# Side-chain swaps in a nanobody designed against an ABM domain-containing protein

## The starting design

The target was an ABM domain-containing protein from Actinomycetes, possibly one domain of a longer chain, and the binder was a 120-residue nanobody.

Target sequence: MANRLRIAVFYRAPETDPGAVERVYHEVSATMKGTAGLAGNELLHDVLDPAGYVVLSEWTDLAAFQAWDTSPGHRSTSPLDEFQDLDPARRKSFALWEVIAGY

Starting binder sequence: DVQLVESGGGLVQAGGSLGLSCAASGTISSNNVMGWYRQAPGKQREMVATSNRGGNTYYADSAKGRFTISRDNAKNTVYLQMNSLKPEDTAVYYCNYDARLSILLSEHYWGQGTQVTVSS

Predicted complex (target, then binder):
Amino acid sequence: MANRLRIAVFYRAPETDPGAVERVYHEVSATMKGTAGLAGNELLHDVLDPAGYVVLSEWTDLAAFQAWDTSPGHRSTSPLDEFQDLDPARRKSFALWEVIAGY
Amino acid sequence: DVQLVESGGGLVQAGGSLGLSCAASGTISSNNVMGWYRQAPGKQREMVATSNRGGNTYYADSAKGRFTISRDNAKNTVYLQMNSLKPEDTAVYYCNYDARLSILLSEHYWGQGTQVTVSS
């Protein structure tokens, strides 16, 4: 059985609409119900940066995530794209982890 | 494919101002980041300023307070207003279009570059 995959996508709310990421996250997540291989979906707020957010998702394996990411179906998350945090100091606007242990 | 048409470069005296423009055409993605990079002779290309469609902007430290990026999403055009120019701003300025195809996949398009020369 392939290990579960955790995906973090980093977002930044605009100063003019500090609730934008939270609002759009809920709208997008409602449309993602039943997505093949999606095992979890959470919104995290950066406690040190009021504008910073992470959508943390869990997938059954990398193949499931890649299938979704490369398909037109990923467009259900496109309303969040305009808030993706592209700060070059971060180096990447996303991160991928394989879960290798847990309690 | 995306084609980029840059304009606005030239020669200007230190302390002066210059505006750059870059229009994108072709297959325009719904999610994209447009911006400006520059390369001085003998140096690596560096980010100057970028803007996503939602209005979030990023500036290099060397540009903050002097340069302003803006965009017209209806025209798929990005602008860079450069004020208080210094000789160290002399470089070829490149427009970049990042077609954000998926979380893992970007496709970058580059303009041919426009020369900005700031004389003392």
């Amino acid at each position: 059985m392939a290990n579960r995959l955790r995906i973090a996508v980093f977002y930044r709310a605009p100063e003019t609409d500090p609730g934008a990421v939270e609002r759009v996250y809920h709208e997008v997540s409602a449309t993602m119900k039943g997505t093949a291989g999606l095992a979890g979906n959470e919104l995290l707020h950066d406690v040190l940066d009021p504008a910073g957010y992470v959508v943390l998702s869990e997938w059954t394996d990398l193949a499931a995530f890649q299938a979704w990411d490369t398909s037109p179906g990923h467009r259900s998350t496109s309303p969040l794209d305009e808030f993706q945090d592209l700060d070059p100091a971060r180096r990447k606007s996303f991160a991928l982890w394989e879960v290798i242990a847990g309690y | 494919d995306v084609q980029l048409v840059e304009s606005g470069g030239g020669l200007v005296q230190a302390g002066g101002s210059l505006g750059l423009s870059c229009a994108a055409s072709g297959t325009i993605s719904s999610n994209n980041v447009m911006g400006w990079y520059r390369q001085a002779p003998g140096k690596q290309r560096e980010m100057v300023a970028t803007s996503n469609r939602g209005g979030n902007t990023y500036y290099a430290d060397s540009a903050k307070g002097r340069f302003t990026i803006s965009r017209d999403n209806a025209k798929n055009t990005v602008y860079l207003q450069m004020n208080s120019l210094k000789p160290e701003d002399t470089a070829v300025y490149y427009c970049n279009y990042d077609a954000r195809l998926s979380i893992l996949l970007s496709e970058h398009y580059w303009g041919q570059g426009t020369q900005v020369t700031v004389s003392s």

All structures and outcomes described here are predictions from a structural model, plausible but unverified by experiment. Residues are numbered sequentially along each chain, without an antibody numbering scheme.

The binder's CDR3 loop lay against a hydrophobic patch, where Ile103 and Leu104 together covered target Val9, Phe65, Trp68, Phe94 and Leu96. Their backbones and the neighboring Ser102 hydrogen-bonded to target Asp69, while binder Arg100 bonded to target Gln84 and Ser93.

The other binder contacts mostly followed the target loop from Asp81 to Pro88, involving Asn31 and Val33 in CDR1, Asn52 and Tyr58 in CDR2, and framework Met47. Binder Asn56 reached the backbone of target Arg12.

Each design was built on, and compared with, the parent sequence, meaning the best one at that point.

## Asparagine 56 to tyrosine and serine 102 to asparagine

The modelled interface deteriorated sharply with these swaps, and no reliable binding arrangement emerged. Binder Asn56 had bonded to the target Arg12 backbone, and Ser102 to target Asp69. Larger side chains may have spoiled either fit.

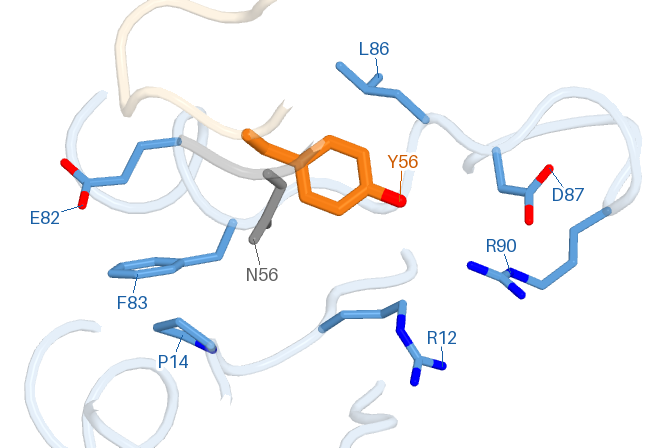
Asparagine 56 to tyrosine near target Arg12, Pro14 and Glu82, with the old side chain gray, the new one orange and target residues blue. Throughout, dashed lines are the polar contacts of just the one model drawn; only those that persist from model to model count as bonds in the text.

## Glycine 54 to alanine and serine 102 to glycine

Together, these swaps were predicted to be harmless, with no clear gain. In CDR2, Ala54 rested against target Glu82 and Phe83, where glycine had only grazed Glu82. Gly102 gave up serine's bond to target Asp69, and the bonds from binder Asn31 to target Asp81 and binder Arg100 to target Ser93 also disappeared. Gains and losses may have cancelled, and the parent sequence was retained.

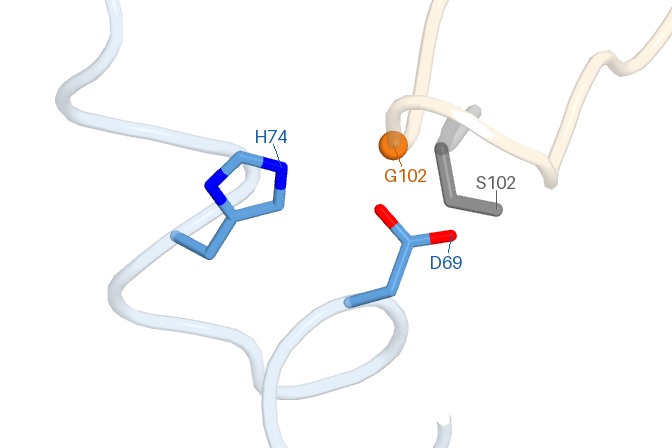
Serine 102 to glycine, with target Asp69 and His74.

## Serine 102 to glycine

Alone, this CDR3 swap was computed to be unfavorable, and the binder's placement became uncertain. Glycine lacks the hydroxyl that suits the carboxylate of target Asp69, and it makes a loop more flexible. The result suggested that Ala54 had compensated in the previous design.

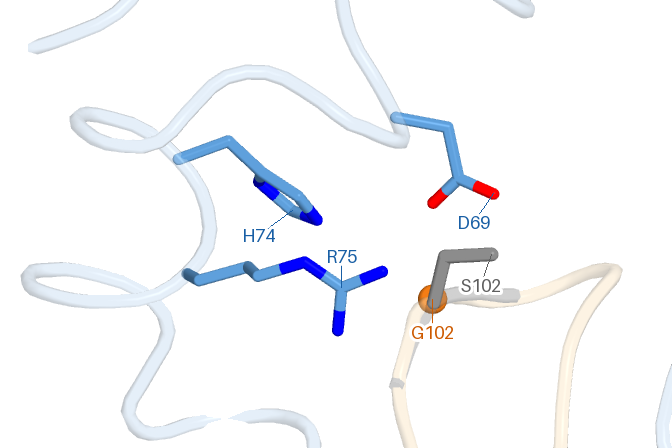
Serine 102 to glycine beside target Asp69, His74 and Arg75.

## Tyrosine 58 to glutamine

Glutamine at this CDR2 position was predicted to be harmful, leaving no dependable model of the complex. Tyrosine had lain across target Leu86, Asp87 and Pro88, bonding to Asp85 and the Leu86 backbone. Glutamine can also form hydrogen bonds, so the missing ring was the likelier problem.

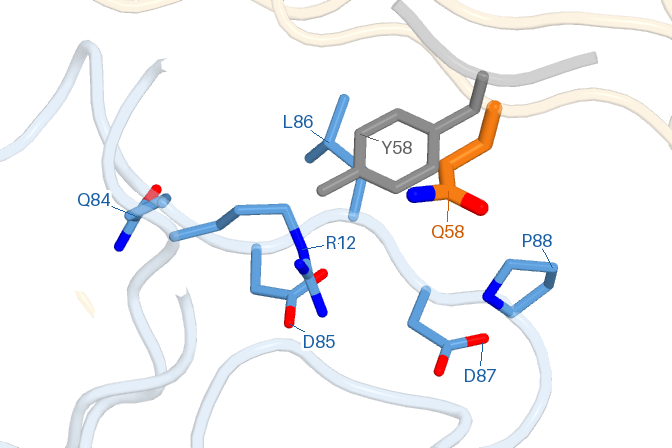
Tyrosine 58 to glutamine, with target Asp85, Leu86, Asp87 and Pro88.

## Isoleucine 103 to phenylalanine

The modelled interface deteriorated with phenylalanine in this part of CDR3, and the binder could not be placed reliably. Isoleucine had nestled among target Val9, Phe65, Trp68 and Phe94. Both side chains are hydrophobic, which suggested that the site was sensitive to size or shape.

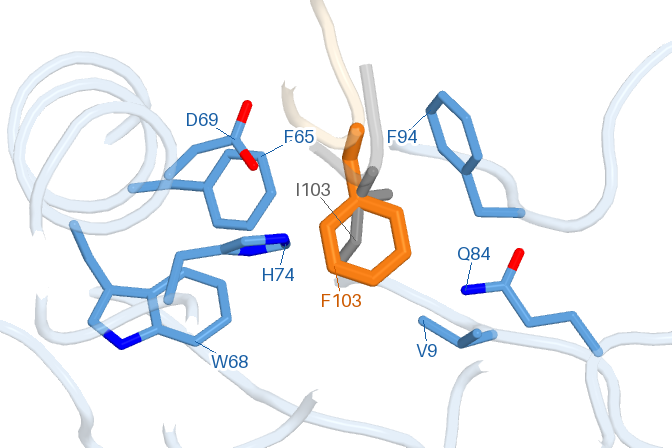
Isoleucine 103 to phenylalanine among target Val9, Phe65, Trp68 and Phe94.

## Serine 102 to lysine and leucine 104 to histidine

This CDR3 pair was computed to be unfavorable and gave no trustworthy arrangement. Lysine complements the charge of target Asp69 but may have been too long to replace serine. Histidine offered a polar ring where leucine had met target Phe65, Phe94 and Leu96. Either swap could have been responsible.

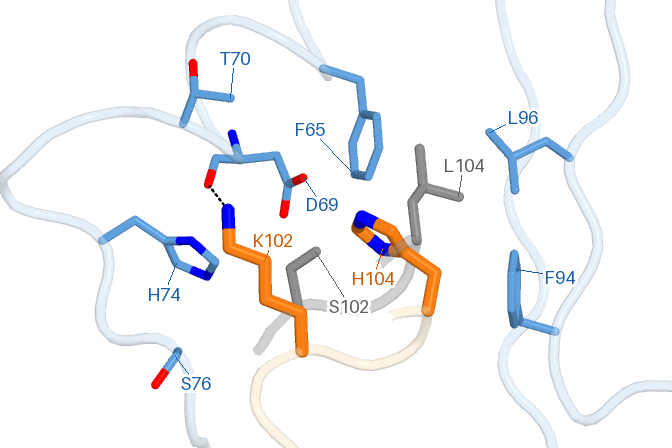
Serine 102 to lysine and leucine 104 to histidine, with target Phe65, Asp69, Phe94 and Leu96.

## Valine 33 to tryptophan and serine 102 to histidine

These swaps were predicted to be very harmful, and the model settled on no clear complex. Binder Val33 had touched target Leu86, and Ser102 had sat against target Asp69. Both small residues became rings, so crowding was plausible at either site.

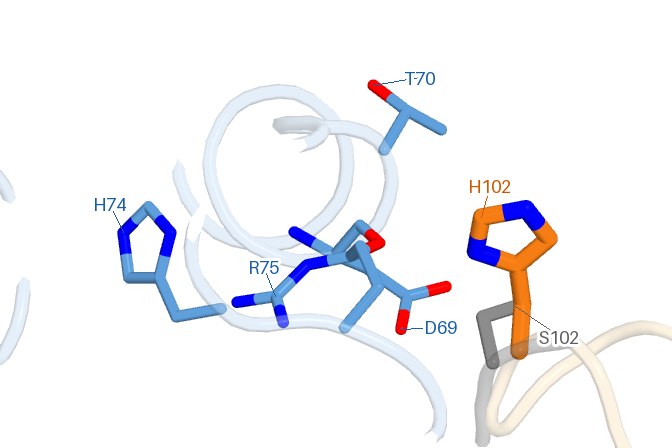
Serine 102 to histidine near target Asp69, Thr70 and His74.

## Valine 33 to phenylalanine and isoleucine 103 to tyrosine

With these aromatic residues, the modelled interface deteriorated greatly and its geometry was unresolved. Phe33 added bulk where valine had met target Leu86, while Tyr103 brought a ring and a hydroxyl to the hydrophobic patch. The latter echoed the phenylalanine result at 103, although the effects were not separated.

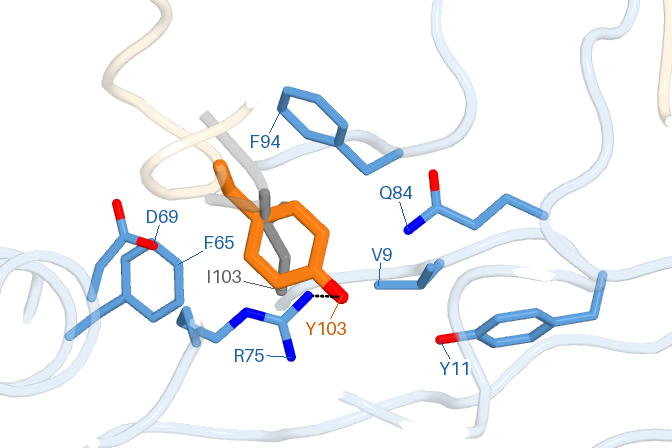
Isoleucine 103 to tyrosine, with target Val9, Phe65 and Phe94.

## Serine 30 to asparagine

This CDR1 swap was predicted to make essentially no difference. Neither residue made lasting contact with the target, which probably explained the tolerance. The parent sequence stayed unchanged.

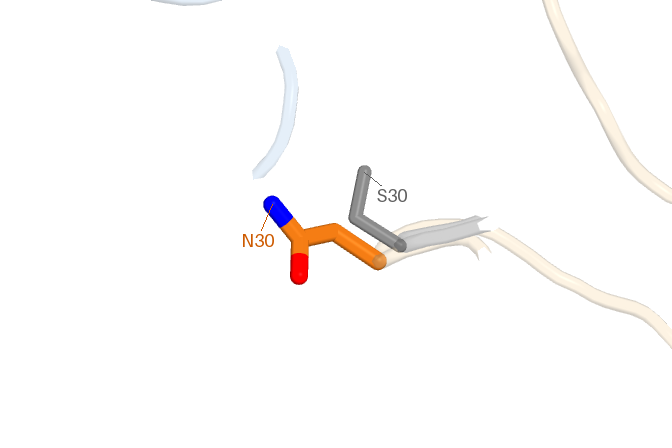
Serine 30 to asparagine, with no target residue near enough to be drawn.

## Asparagine 52 to tyrosine

Tyrosine here in CDR2 was computed to be unfavorable, with no convincing placement of the binder. Asparagine's short amide had bonded to the backbone of target Glu82, a close approach that a long aromatic side chain probably could not reproduce.

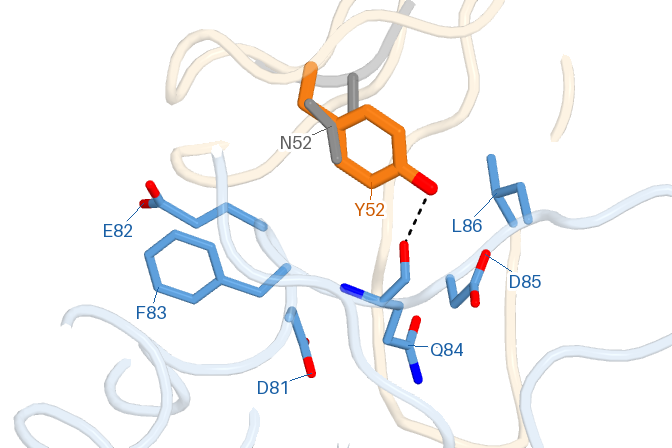
Asparagine 52 to tyrosine beside the target loop from Asp81 to Leu86.

## Serine 102 to isoleucine and leucine 104 to valine

A large deterioration of the modelled interface followed these CDR3 swaps, and the arrangement was again uncertain. Isoleucine had no hydroxyl to offer target Asp69, and valine may have been too short to cover target Phe94 and Leu96. Their separate costs were unknown.

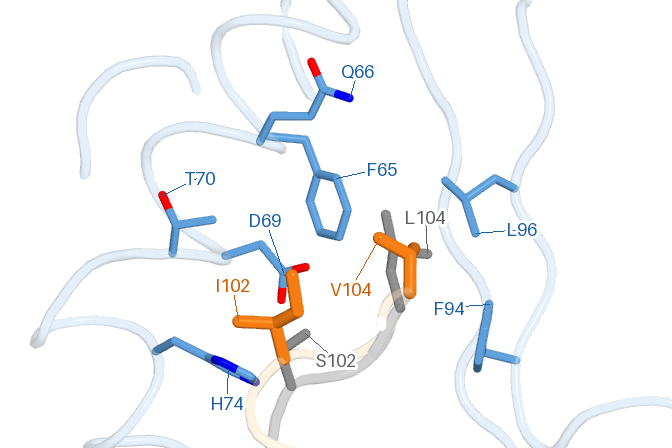
Serine 102 to isoleucine and leucine 104 to valine, with target Asp69, Phe94 and Leu96.

## Tyrosine 58 to tryptophan and aspartate 98 to glutamate

The modelled interface improved, and both swaps entered the parent sequence. Trp58 spread over target Asp85, Leu86, Asp87 and Pro88 without tyrosine's hydrogen bonds, and binder Asn56 lost its bond to the target Arg12 backbone. Position 98 in CDR3 had no stable target contact before or after. Taken with the glutamine result, this suggested that ring surface mattered at 58, though a contribution from Glu98 could not be excluded.

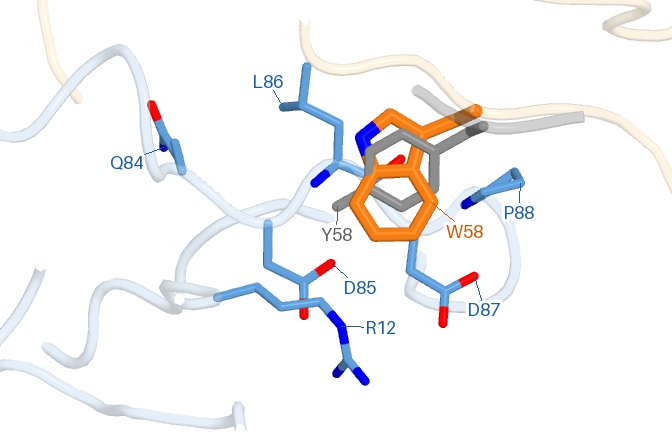
Tyrosine 58 to tryptophan, with target Arg12, Asp85, Leu86, Asp87 and Pro88.

## Serine 102 to glycine, alongside Trp58 and Glu98

In the new parent sequence, this swap was again predicted to be harmful. Glycine only brushed target Asp69 and His74. Although binder Ile103 gained contact with target Val9, binder Arg100 lost its bond to target Ser93, and the binder Leu101 backbone lost its bond to target His74. Serine thus appeared to steady the surrounding loop as well as engage Asp69.

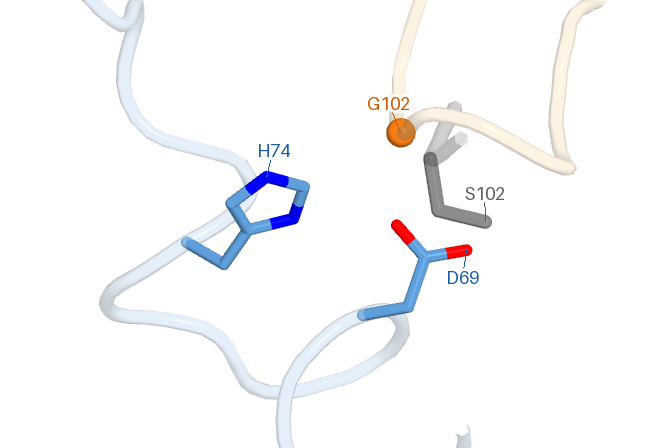
Serine 102 to glycine, shown against target Asp69 and His74.

## Valine 33 to alanine and serine 51 to isoleucine

This pair was computed to be highly favorable and was carried forward. Ala33 still met target Leu86, which Ile51 in CDR2 just reached where serine had made no regular contact. The clearer changes lay nearby: binder Arg53 settled against target Glu82, binder Gly54 formed a backbone-to-backbone bond with it, and binder Asn56 regained the target Arg12 backbone. The swaps may have let CDR2 seat more closely, but neither was tested alone.

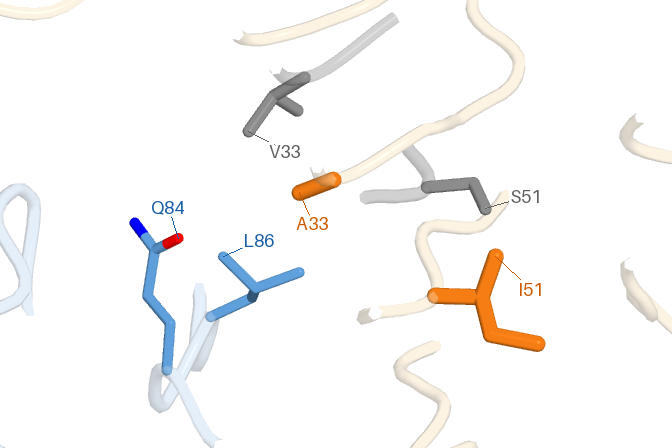
Valine 33 to alanine and serine 51 to isoleucine, with target Gln84 and Leu86.

## Asparagine 56 to glutamate and leucine 101 to glutamine

The combination was predicted to be severely harmful, and no credible complex was obtained. Binder Asn56 had bonded to the backbone of target Arg12 and Ala13. Glutamate might seem suited to an arginine, but it is longer and cannot donate hydrogen bonds to backbone carbonyls. Binder Leu101 had no consistent target contact, though a change there could have disturbed CDR3.

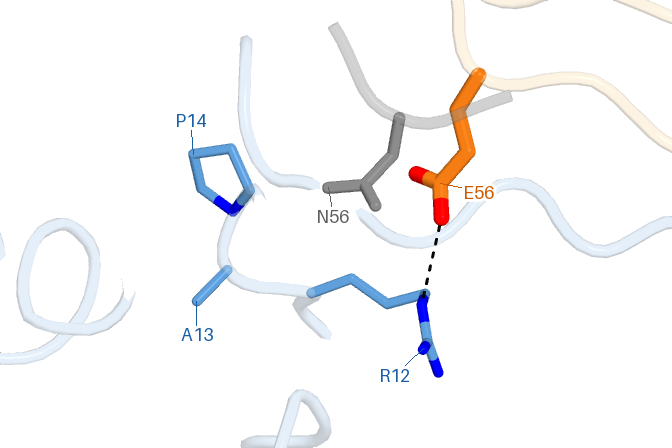
Asparagine 56 to glutamate near target Arg12, Ala13 and Pro14.

## Asparagine 52 to methionine and asparagine 56 to threonine

The modelled interface deteriorated markedly with these CDR2 swaps. Met52 touched target Asp81 and Glu82 but lacked asparagine's bonds to the Glu82 and Gln84 backbone. Thr56 bonded to target Glu82 instead of Arg12 and Ala13. Binder Ala33 lost target Leu86, and binder Arg53 and Gly54 lost their hold on target Glu82. New bonds from binder Asn31 and Arg100 to target Asp81 and Gln84, respectively, apparently could not offset this rearrangement.

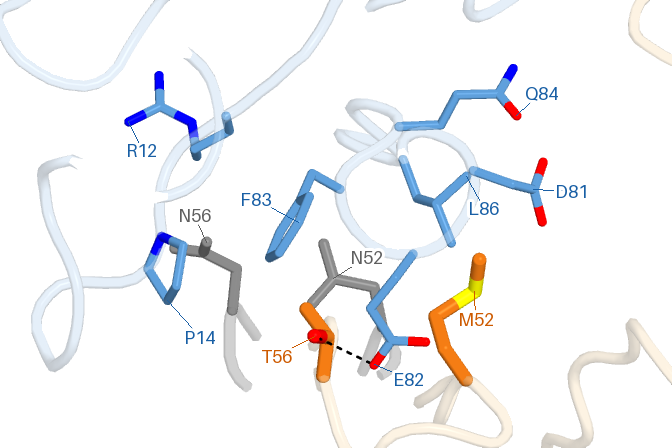
Asparagine 52 to methionine and asparagine 56 to threonine, with target Arg12, Asp81, Glu82 and Gln84.

## Glycine 54 to alanine

By itself, this swap was predicted to be helpful, and it joined the parent sequence. Alanine kept the backbone bond to target Glu82 and added contact with Pro14, Glu82 and Phe83, its methyl group probably filling a small gap. Binder Glu98 gained a bond to target Gln84, while binder Asn56 lost the one to target Ala13.

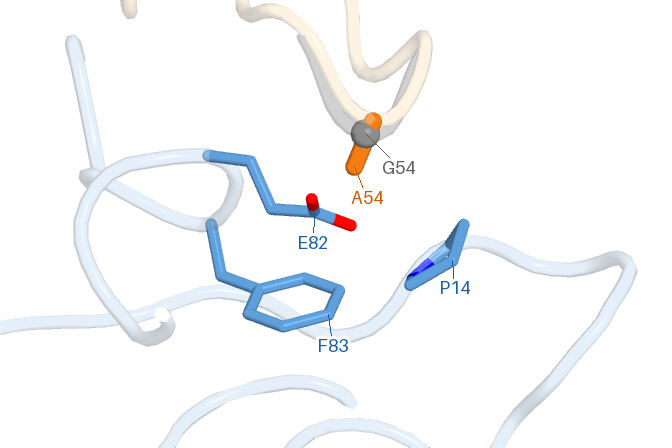
Glycine 54 to alanine, with target Pro14, Glu82 and Phe83.

## Asparagine 52 to arginine

Arginine was computed to be strongly unfavorable, despite the acidic target loop nearby. It bonded to the target Asp81 backbone and touched Glu82 and Leu86, but gave up asparagine's bonds to the Glu82 and Gln84 backbone. Binder Ala54 traded its backbone-to-backbone bond for another bond to target Glu82, binder Asn56 shifted its packing from target Arg12 to Pro14, and Thr50 replaced Ala33 against target Leu86. The long side chain seemed to displace CDR2.

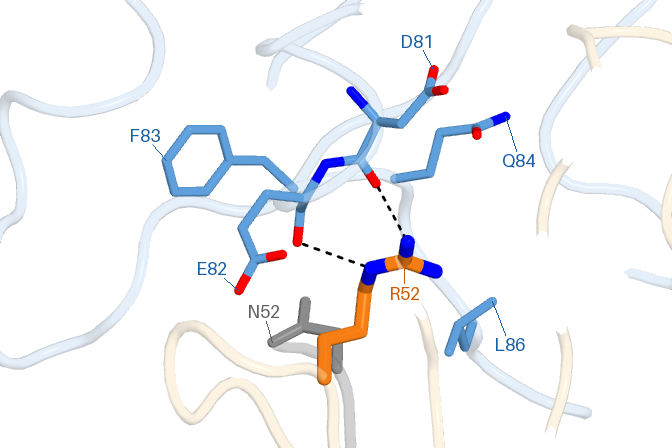
Asparagine 52 to arginine beside target Asp81, Glu82, Gln84 and Leu86.

## The final design

The best design carried valine 33 to alanine, serine 51 to isoleucine, glycine 54 to alanine, tyrosine 58 to tryptophan and aspartate 98 to glutamate. Its interface was modelled with confidence and was greatly improved over the start.

Final binder sequence: DVQLVESGGGLVQAGGSLGLSCAASGTISSNNAMGWYRQAPGKQREMVATINRAGNTWYADSAKGRFTISRDNAKNTVYLQMNSLKPEDTAVYYCNYEARLSILLSEHYWGQGTQVTVSS

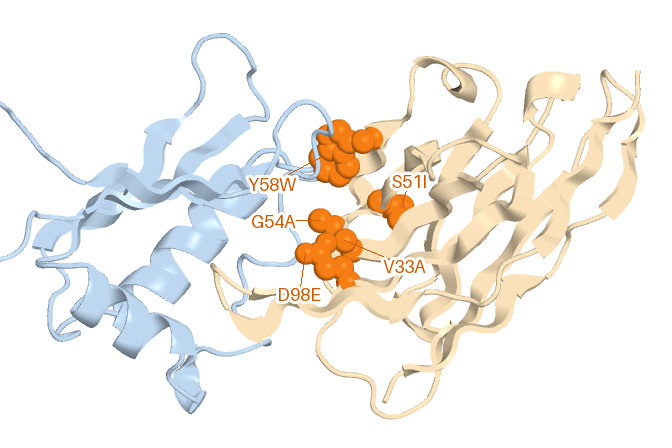
The final complex, with the target pale blue, the binder pale orange and side chains that differ from the start as orange spheres.

## What the target wants from a binder

At the hydrophobic patch, the predictions favored aliphatic binder residues, Ile103 and Leu104, with a small hydroxyl-bearing Ser102 to engage target Asp69. Binder Arg100 linked this region to target Asp81, Gln84 and Ser93.

Along the target loops, they favored short amides, Asn52 and Asn56, for bonding to backbone, a methyl group at binder position 54 against target Pro14 and Phe83, and a broad ring at 58 over target Asp85 to Pro88. Ala33 with Ile51, and Glu98 with Trp58, were supported only as pairs.

The predictions argued against glycine at 102, an aromatic ring at 103, long side chains at 52 and loss of the ring at 58. Bulk at 33 or 102 and replacements at 56 or 104 also fared poorly, though only in combined swaps. Overall, close fit and backbone hydrogen bonds appeared to matter more than added opposite charge.